Client: How does a nanobody grip a helical surface where acidic side chains, which are costly to bury, sit beside greasy valines? My target is a DUF2789 domain-containing protein from Pseudomonadota.

Target sequence: MEQPIHSLASLFKQLGLDADDASIDAFIAQHSPLPEGMKISEAPFWTPAQAALLKEEILEDADWAVVVDELNVRLHPQH

Starting nanobody, numbered sequentially: EVQLVESGGGLVQAGGSLRLSCAASGSISSIKKMGWYRQAPGKQRVVVASISSDGTARYSNSVKGRFTISRDNAKNTVYLQMNSLKPEDTAVYYCWLLDSSYIYYWGQGTQVTVSS

Backbone model:
Amino acid sequence: MEQPIHSLASLFKQLGLDADDASIDAFIAQHSPLPEGMKISEAPFWTPAQAALLKEEILEDADWAVVVDELNVRLHPQH
Amino acid sequence: EVQLVESGGGLVQAGGSLRLSCAASGSISSIKKMGWYRQAPGKQRVVVASISSDGTARYSNSVKGRFTISRDNAKNTVYLQMNSLKPEDTAVYYCWLLDSSYIYYWGQGTQVTVSS
């Protein structure tokens, strides 16, 4: 089969979260901003399984890099 | 404290090109990544491109083949060459920088408008 499409929606599906645009926006609004210097995988709102998926699969996969950049941009504080 | 200043935005006809620049200044630790996101009115921020300290560039699917990100380490400057511009590329483009302490810094944005 084809490679999975890498998007915020597909990332949220892998994390077991609702992946429609409104649900993604609400999740980010609820948890933004992360404390300065906090890596996305260390955020307290992940379940242990979600944090492990991020650390062990998502963050180590170059195909997810731009999607992770996008999530970081939206979750980290603006100065 | 780091400051990012974007330049190079403007009005261009569809099919045209623009080159954005983003210069970082201030007390800069080691840079891990620099990149660009854009935001159109009423839309969410979307990362367009990023470049790691080793020079590895990544692109969103919507801009692959049309945009090129590059950096000049001596000047702490990142560039976004935007070719084959489309009206849907119309947005404010923001530079961002991630340092070695995982602190993000943001620019003020530069408007890009692509007319048909």

Consultant: It needs polar partners for the charges and nonpolar cover for the valines. All structures and binding outcomes here are predictions, with nothing measured. Mutations are always in the nanobody, and each variant is compared with the reference, the best design so far.

Client: What about tyrosine in place of Arg58, methionine in place of Trp96, threonine in place of Tyr102 and alanine in place of Tyr104?

Consultant: Predicted affinity falls sharply, and no reliable pose emerges. In the reference, the three CDR3 aromatics cover target Asp69, Val73, Gly37, Lys39, Asn72 and His76. Losing those rings may be responsible, though no mutation is isolated.

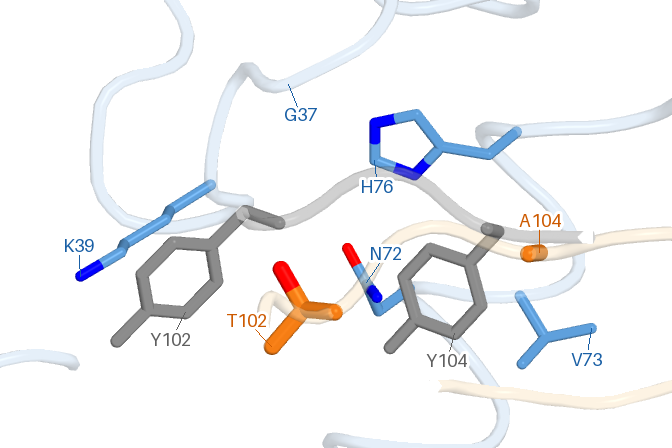
Threonine in place of Tyr102 and alanine in place of Tyr104 near target Gly37 and Asn72, with old side chains gray, new ones orange and target residues blue. In every panel, a dashed line is a polar contact in that particular model; the text counts only contacts that most of the models share.

Client: Arginine in place of Lys32?

Consultant: Predicted binding is essentially unchanged. Neither side chain at this CDR1 position keeps a lasting contact with the target.

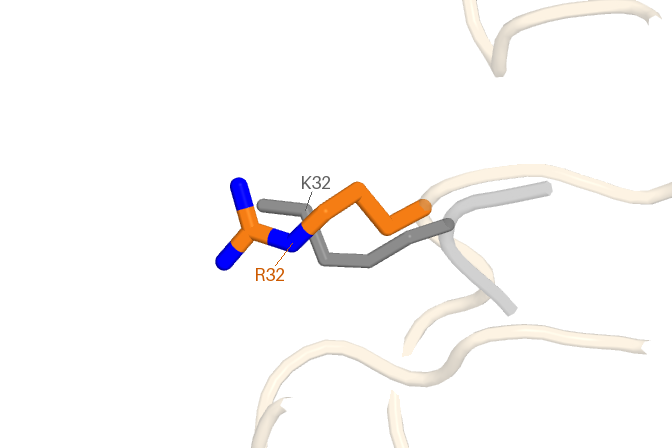
Arginine in place of Lys32, with no target residue close enough to show.

Client: Glutamine in place of Ser50, phenylalanine in place of Tyr102, valine in place of Ile103 and glutamine in place of Tyr104?

Consultant: That is a far poorer predicted binder, without a trustworthy pose. It puts at risk both Ser50's hydrogen bond to target Asp69 and CDR3's packing on the loop around target Gly37.

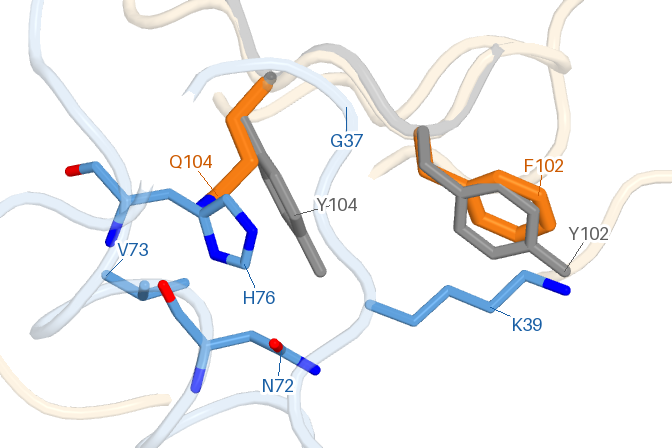
Phenylalanine in place of Tyr102 and glutamine in place of Tyr104, overlaid on the reference pose near target Gly37 and Asn72.

Client: Tyrosine in place of Arg58, alone?

Consultant: Predicted affinity rises, so this becomes the reference. In CDR2, arginine lay against target Ala65 and Val66; tyrosine keeps only Val66, and the nanobody shifts. Framework Tyr37 and Arg45 gain hydrogen bonds to target His76, while Ser50 loses its bond to target Asp69 and Tyr102 its backbone bond to target Gly37. The benefit may come from this repositioning.

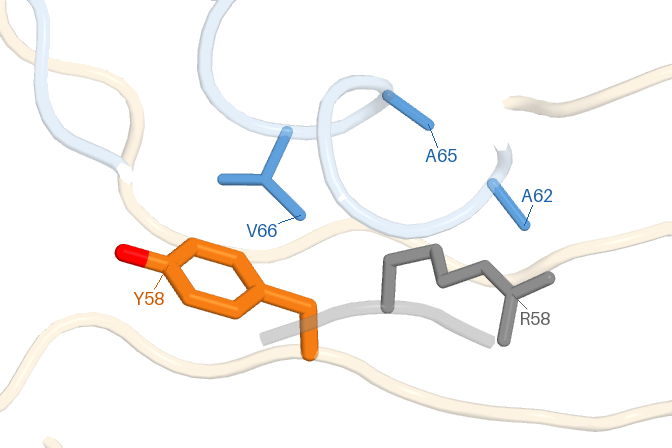
Tyrosine in place of Arg58, beside target Ala62, Ala65 and Val66.

Client: Asparagine in place of Ser101?

Consultant: Predicted affinity holds steady. Either residue in this CDR3 position only grazes target Lys39. Tyr102 loses its packing on target Leu59 and Val68, apparently at little cost.

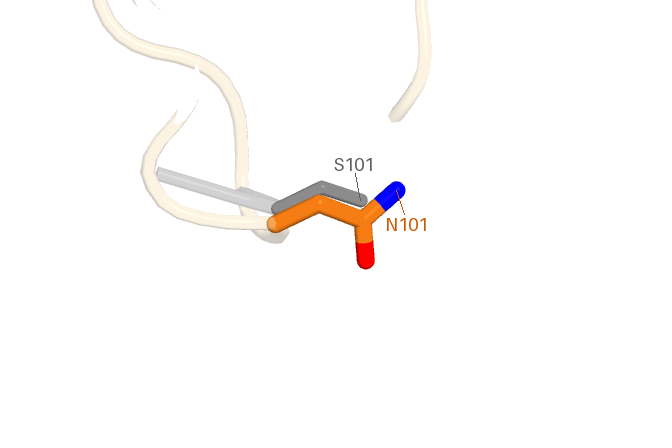
Asparagine in place of Ser101, with no target residue in range.

Client: And alanine in place of Ser101?

Consultant: It performs about equally in silico. Alanine also just brushes target Lys39, suggesting the serine hydroxyl contributes little.

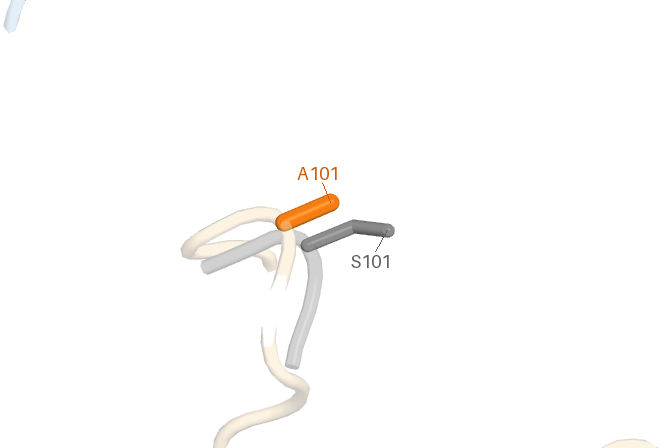
Alanine in place of Ser101, with no target residue nearby.

Client: Histidine in place of Lys33, asparagine in place of Trp96, glutamate in place of Tyr102 and arginine in place of Tyr104?

Consultant: By the model, this is much less likely to bind, and its placement is uncertain. In the reference, target Asp69 has a salt bridge from Lys33, cover from Trp96 and a hydrogen bond from Tyr104. Replacing them together plausibly dismantles that arrangement.

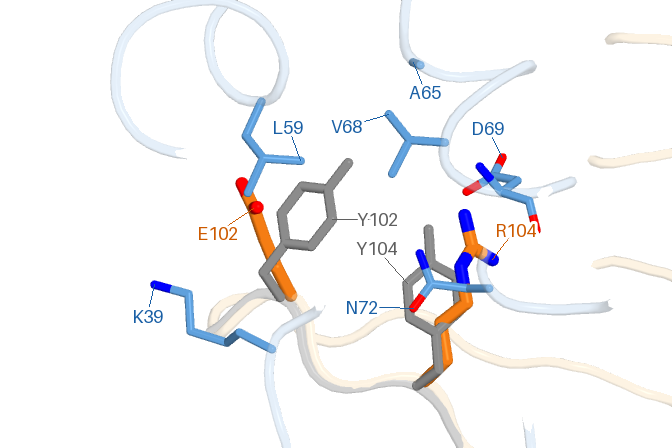
Glutamate in place of Tyr102 and arginine in place of Tyr104, overlaid on the reference pose near target Lys39 and Asp69.

Client: Alanine in place of Trp96, arginine in place of Tyr102, glutamine in place of Ile103 and lysine in place of Tyr104?

Consultant: Predicted binding is far weaker, with no dependable pose. Positive charge might seem suited to an acidic site, but Tyr102 lies against target Lys39, Leu59 and Val68, probably poor company for arginine. Other packing groups disappear too.

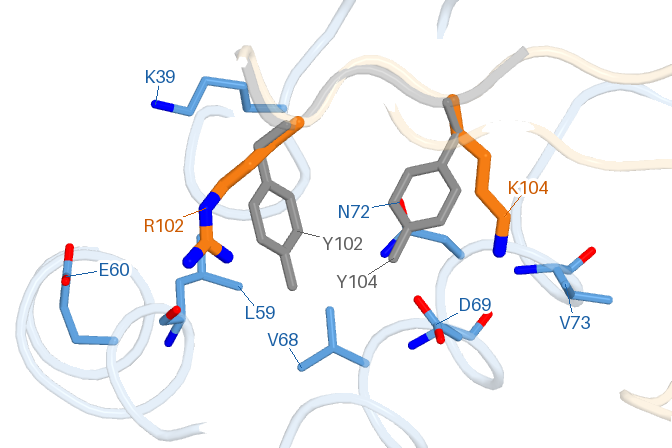
Arginine in place of Tyr102 and lysine in place of Tyr104, overlaid on the reference pose near target Lys39, Leu59 and Asp69.

Client: Threonine in place of Ser50, tryptophan in place of Tyr58, glycine in place of Ser101 and valine in place of Tyr104?

Consultant: The variant underperforms badly in silico and finds no convincing pose. Valine cannot reproduce Tyr104's hydrogen bond to target Asp69, although the other mutations may also contribute.

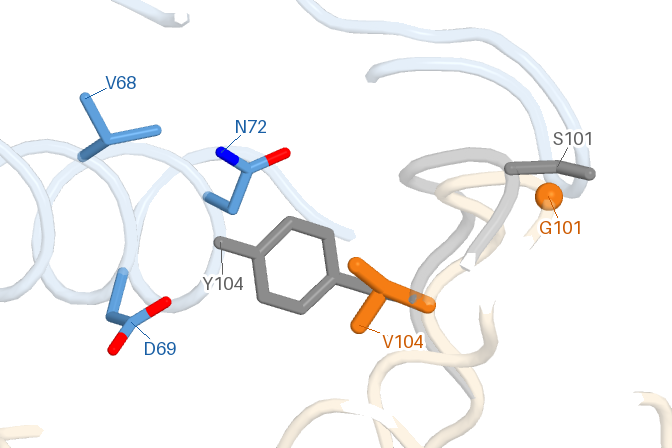
Valine in place of Tyr104 and glycine in place of Ser101, overlaid on the reference pose near target Asp69 and Asn72.

Client: Just phenylalanine in place of Tyr104?

Consultant: Predicted affinity falls steeply. The ring still meets target Asn72, but leaves Asp69 for Val73 and His76, while the nanobody's Tyr37 and Arg45 lose contacts with that histidine. Only a hydroxyl is removed, so its hydrogen bond probably helps position the ring.

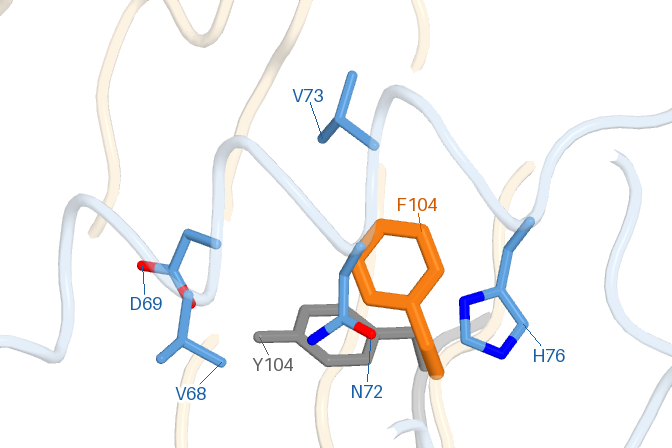
Phenylalanine in place of Tyr104, among target Asp69, Asn72, Val73 and His76.

Client: Asparagine in place of Tyr104?

Consultant: Predicted binding is much weaker, and no pose is credible. Asparagine can form hydrogen bonds, but presumably lacks the reach and flat surface that tyrosine offers target Asp69 and Asn72.

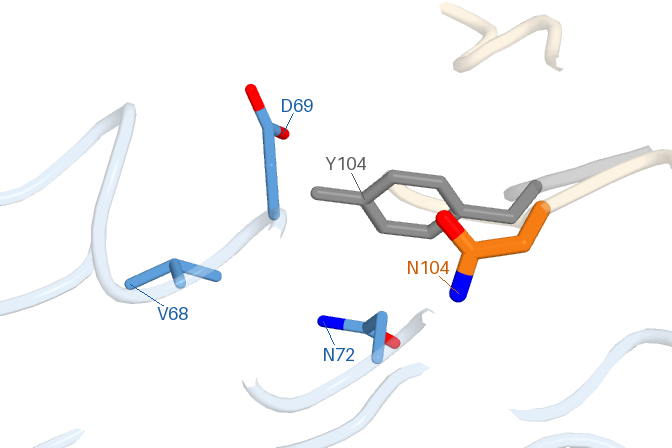
Asparagine in place of Tyr104, overlaid on the reference pose near target Asp69 and Asn72.

Client: Tryptophan in place of Tyr58, phenylalanine in place of Leu98, proline in place of Tyr102 and valine in place of Ile103?

Consultant: It is a much poorer predicted binder, with unresolved placement. Proline removes the ring lying on target Leu59 and Val68 and may distort CDR3, but its share of the loss is unknown.

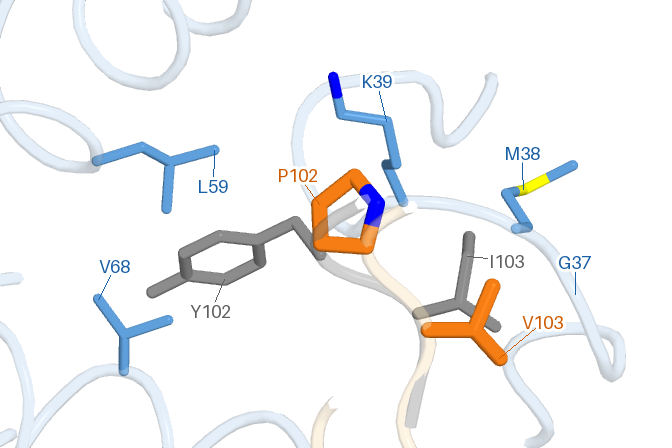
Proline in place of Tyr102 and valine in place of Ile103, overlaid on the reference pose near target Gly37 and Leu59.

Client: Methionine in place of Leu98, phenylalanine in place of Tyr102, phenylalanine in place of Ile103 and valine in place of Tyr104?

Consultant: The model finds this far less likely to bind and settles on no pose. CDR3 stays greasy but loses Tyr104's bond to target Asp69, suggesting that hydrophobicity alone is insufficient.

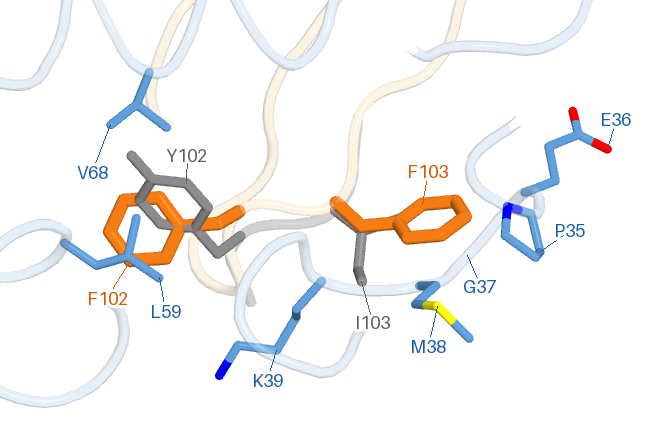
Phenylalanine in place of both Tyr102 and Ile103, overlaid on the reference pose near target Gly37 and Lys39.

Client: Isoleucine in place of Tyr58?

Consultant: Predicted affinity falls. Isoleucine touches target Ala65 as well as Val66, and the pose shifts. Ser50 regains its bond to target Asp69, but Tyr37 loses target His76. Extra local packing apparently matters less than how the whole nanobody sits.

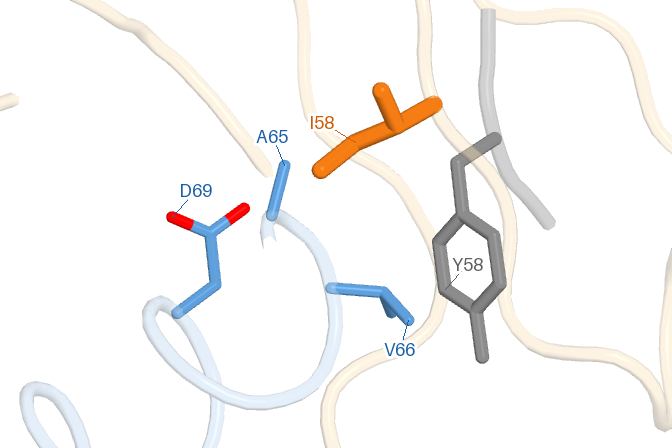
Isoleucine in place of Tyr58, beside target Ala65, Val66 and Asp69.

Client: Histidine in place of Ser50, phenylalanine in place of Tyr58, phenylalanine in place of Trp96 and arginine in place of Ser101?

Consultant: This underperforms heavily in silico, with no reliable pose. A bulkier residue 50 and a smaller ring at 96 might both disturb the fit around target Asp69; their effects cannot be separated.

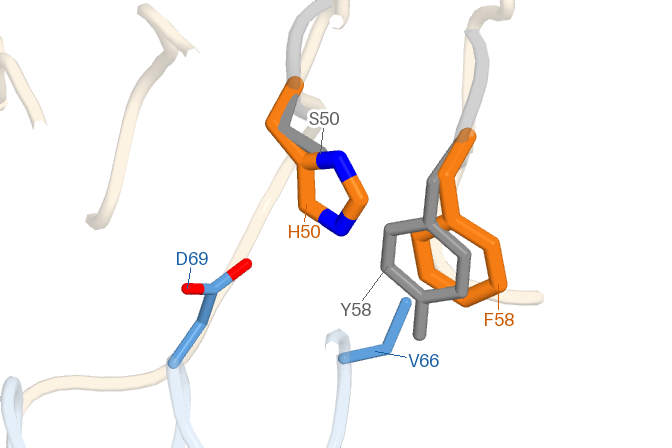
Phenylalanine in place of Tyr58 and histidine in place of Ser50, overlaid on the reference pose near target Val66 and Asp69.

Client: Arginine in place of Lys32, arginine in place of Lys33, glycine in place of Tyr58 and asparagine in place of Ser101?

Consultant: Predicted binding is stronger, and all four carry forward into the new reference. Arg33 keeps the salt bridge to target Asp69, while Gly58 scarcely reaches target Val66. Framework Gln39 and Arg45 gain hydrogen bonds to target Gln78 and the Arg74 backbone, respectively, though Tyr37 loses target His76. The mutations at 32 and 101 were neutral alone, which points toward 33 or 58 without establishing either.

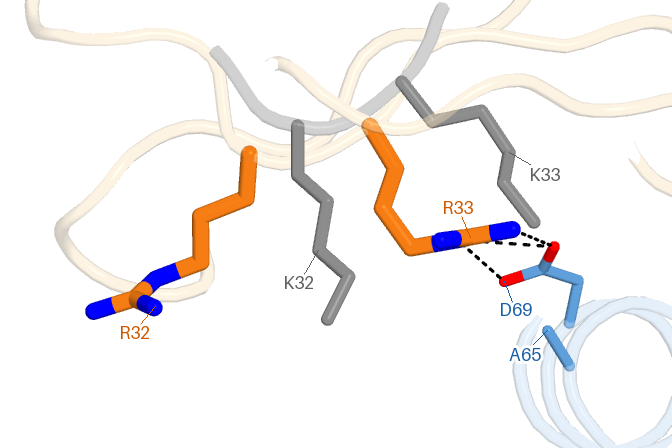
Arginine in place of both Lys33 and Lys32, with target Ala65 and Asp69.

Client: Tyrosine in place of Arg33?

Consultant: Predicted affinity drops sharply, leaving no dependable pose. Neutral tyrosine cannot form the salt bridge with target Asp69, which likely explains the loss.

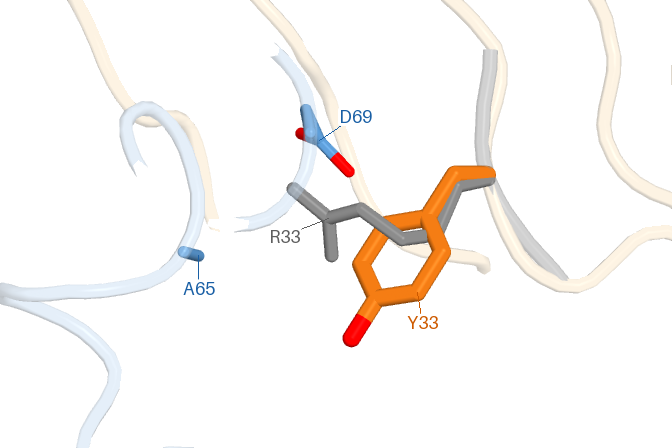
Tyrosine in place of Arg33, overlaid on the reference pose near target Ala65 and Asp69.

Client: Which design is best overall?

Consultant: The one carrying Arg32, Arg33, Gly58 and Asn101, a far better predicted binder than the start, with a confidently modelled interface.

Final sequence: EVQLVESGGGLVQAGGSLRLSCAASGSISSIRRMGWYRQAPGKQRVVVASISSDGTAGYSNSVKGRFTISRDNAKNTVYLQMNSLKPEDTAVYYCWLLDSNYIYYWGQGTQVTVSS

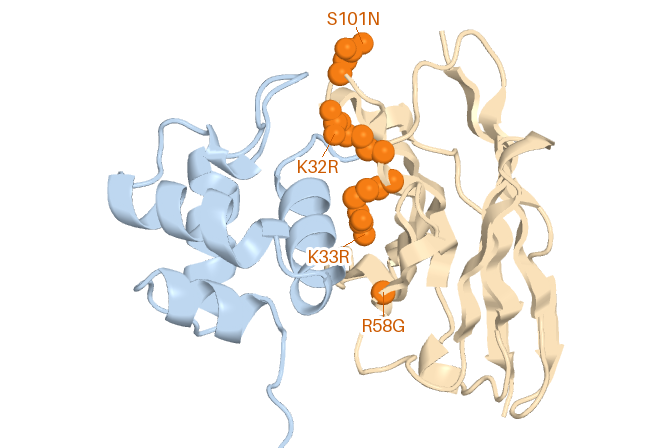
The final complex, with the target pale blue, the binder pale orange and side chains differing from the start as orange spheres.

Client: So what does this target want?

Consultant: The predictions favor a positive side chain at nanobody position 33 for target Asp69, accompanied by Ser50's hydrogen bond and Trp96's packing. At 104 they favor tyrosine, supplying both ring and hydroxyl, which finally bonds to target Asn72. Tyr102 and Ile103 cover the target's Glu36 to Lys39 loop, though neither is varied alone.

The framework contributes too: Tyr37, Val47 and Trp106 pack around target Val73, while polar Gln39, Gln44 and Arg45 hydrogen-bond along the stretch through target Gln78. Positions 32 and 101 tolerate the modest changes tried, and 58 needs no large side chain in the final combination. The predictions argue against removing the charge at 33, replacing Tyr104 or rewriting several CDR3 contact residues at once.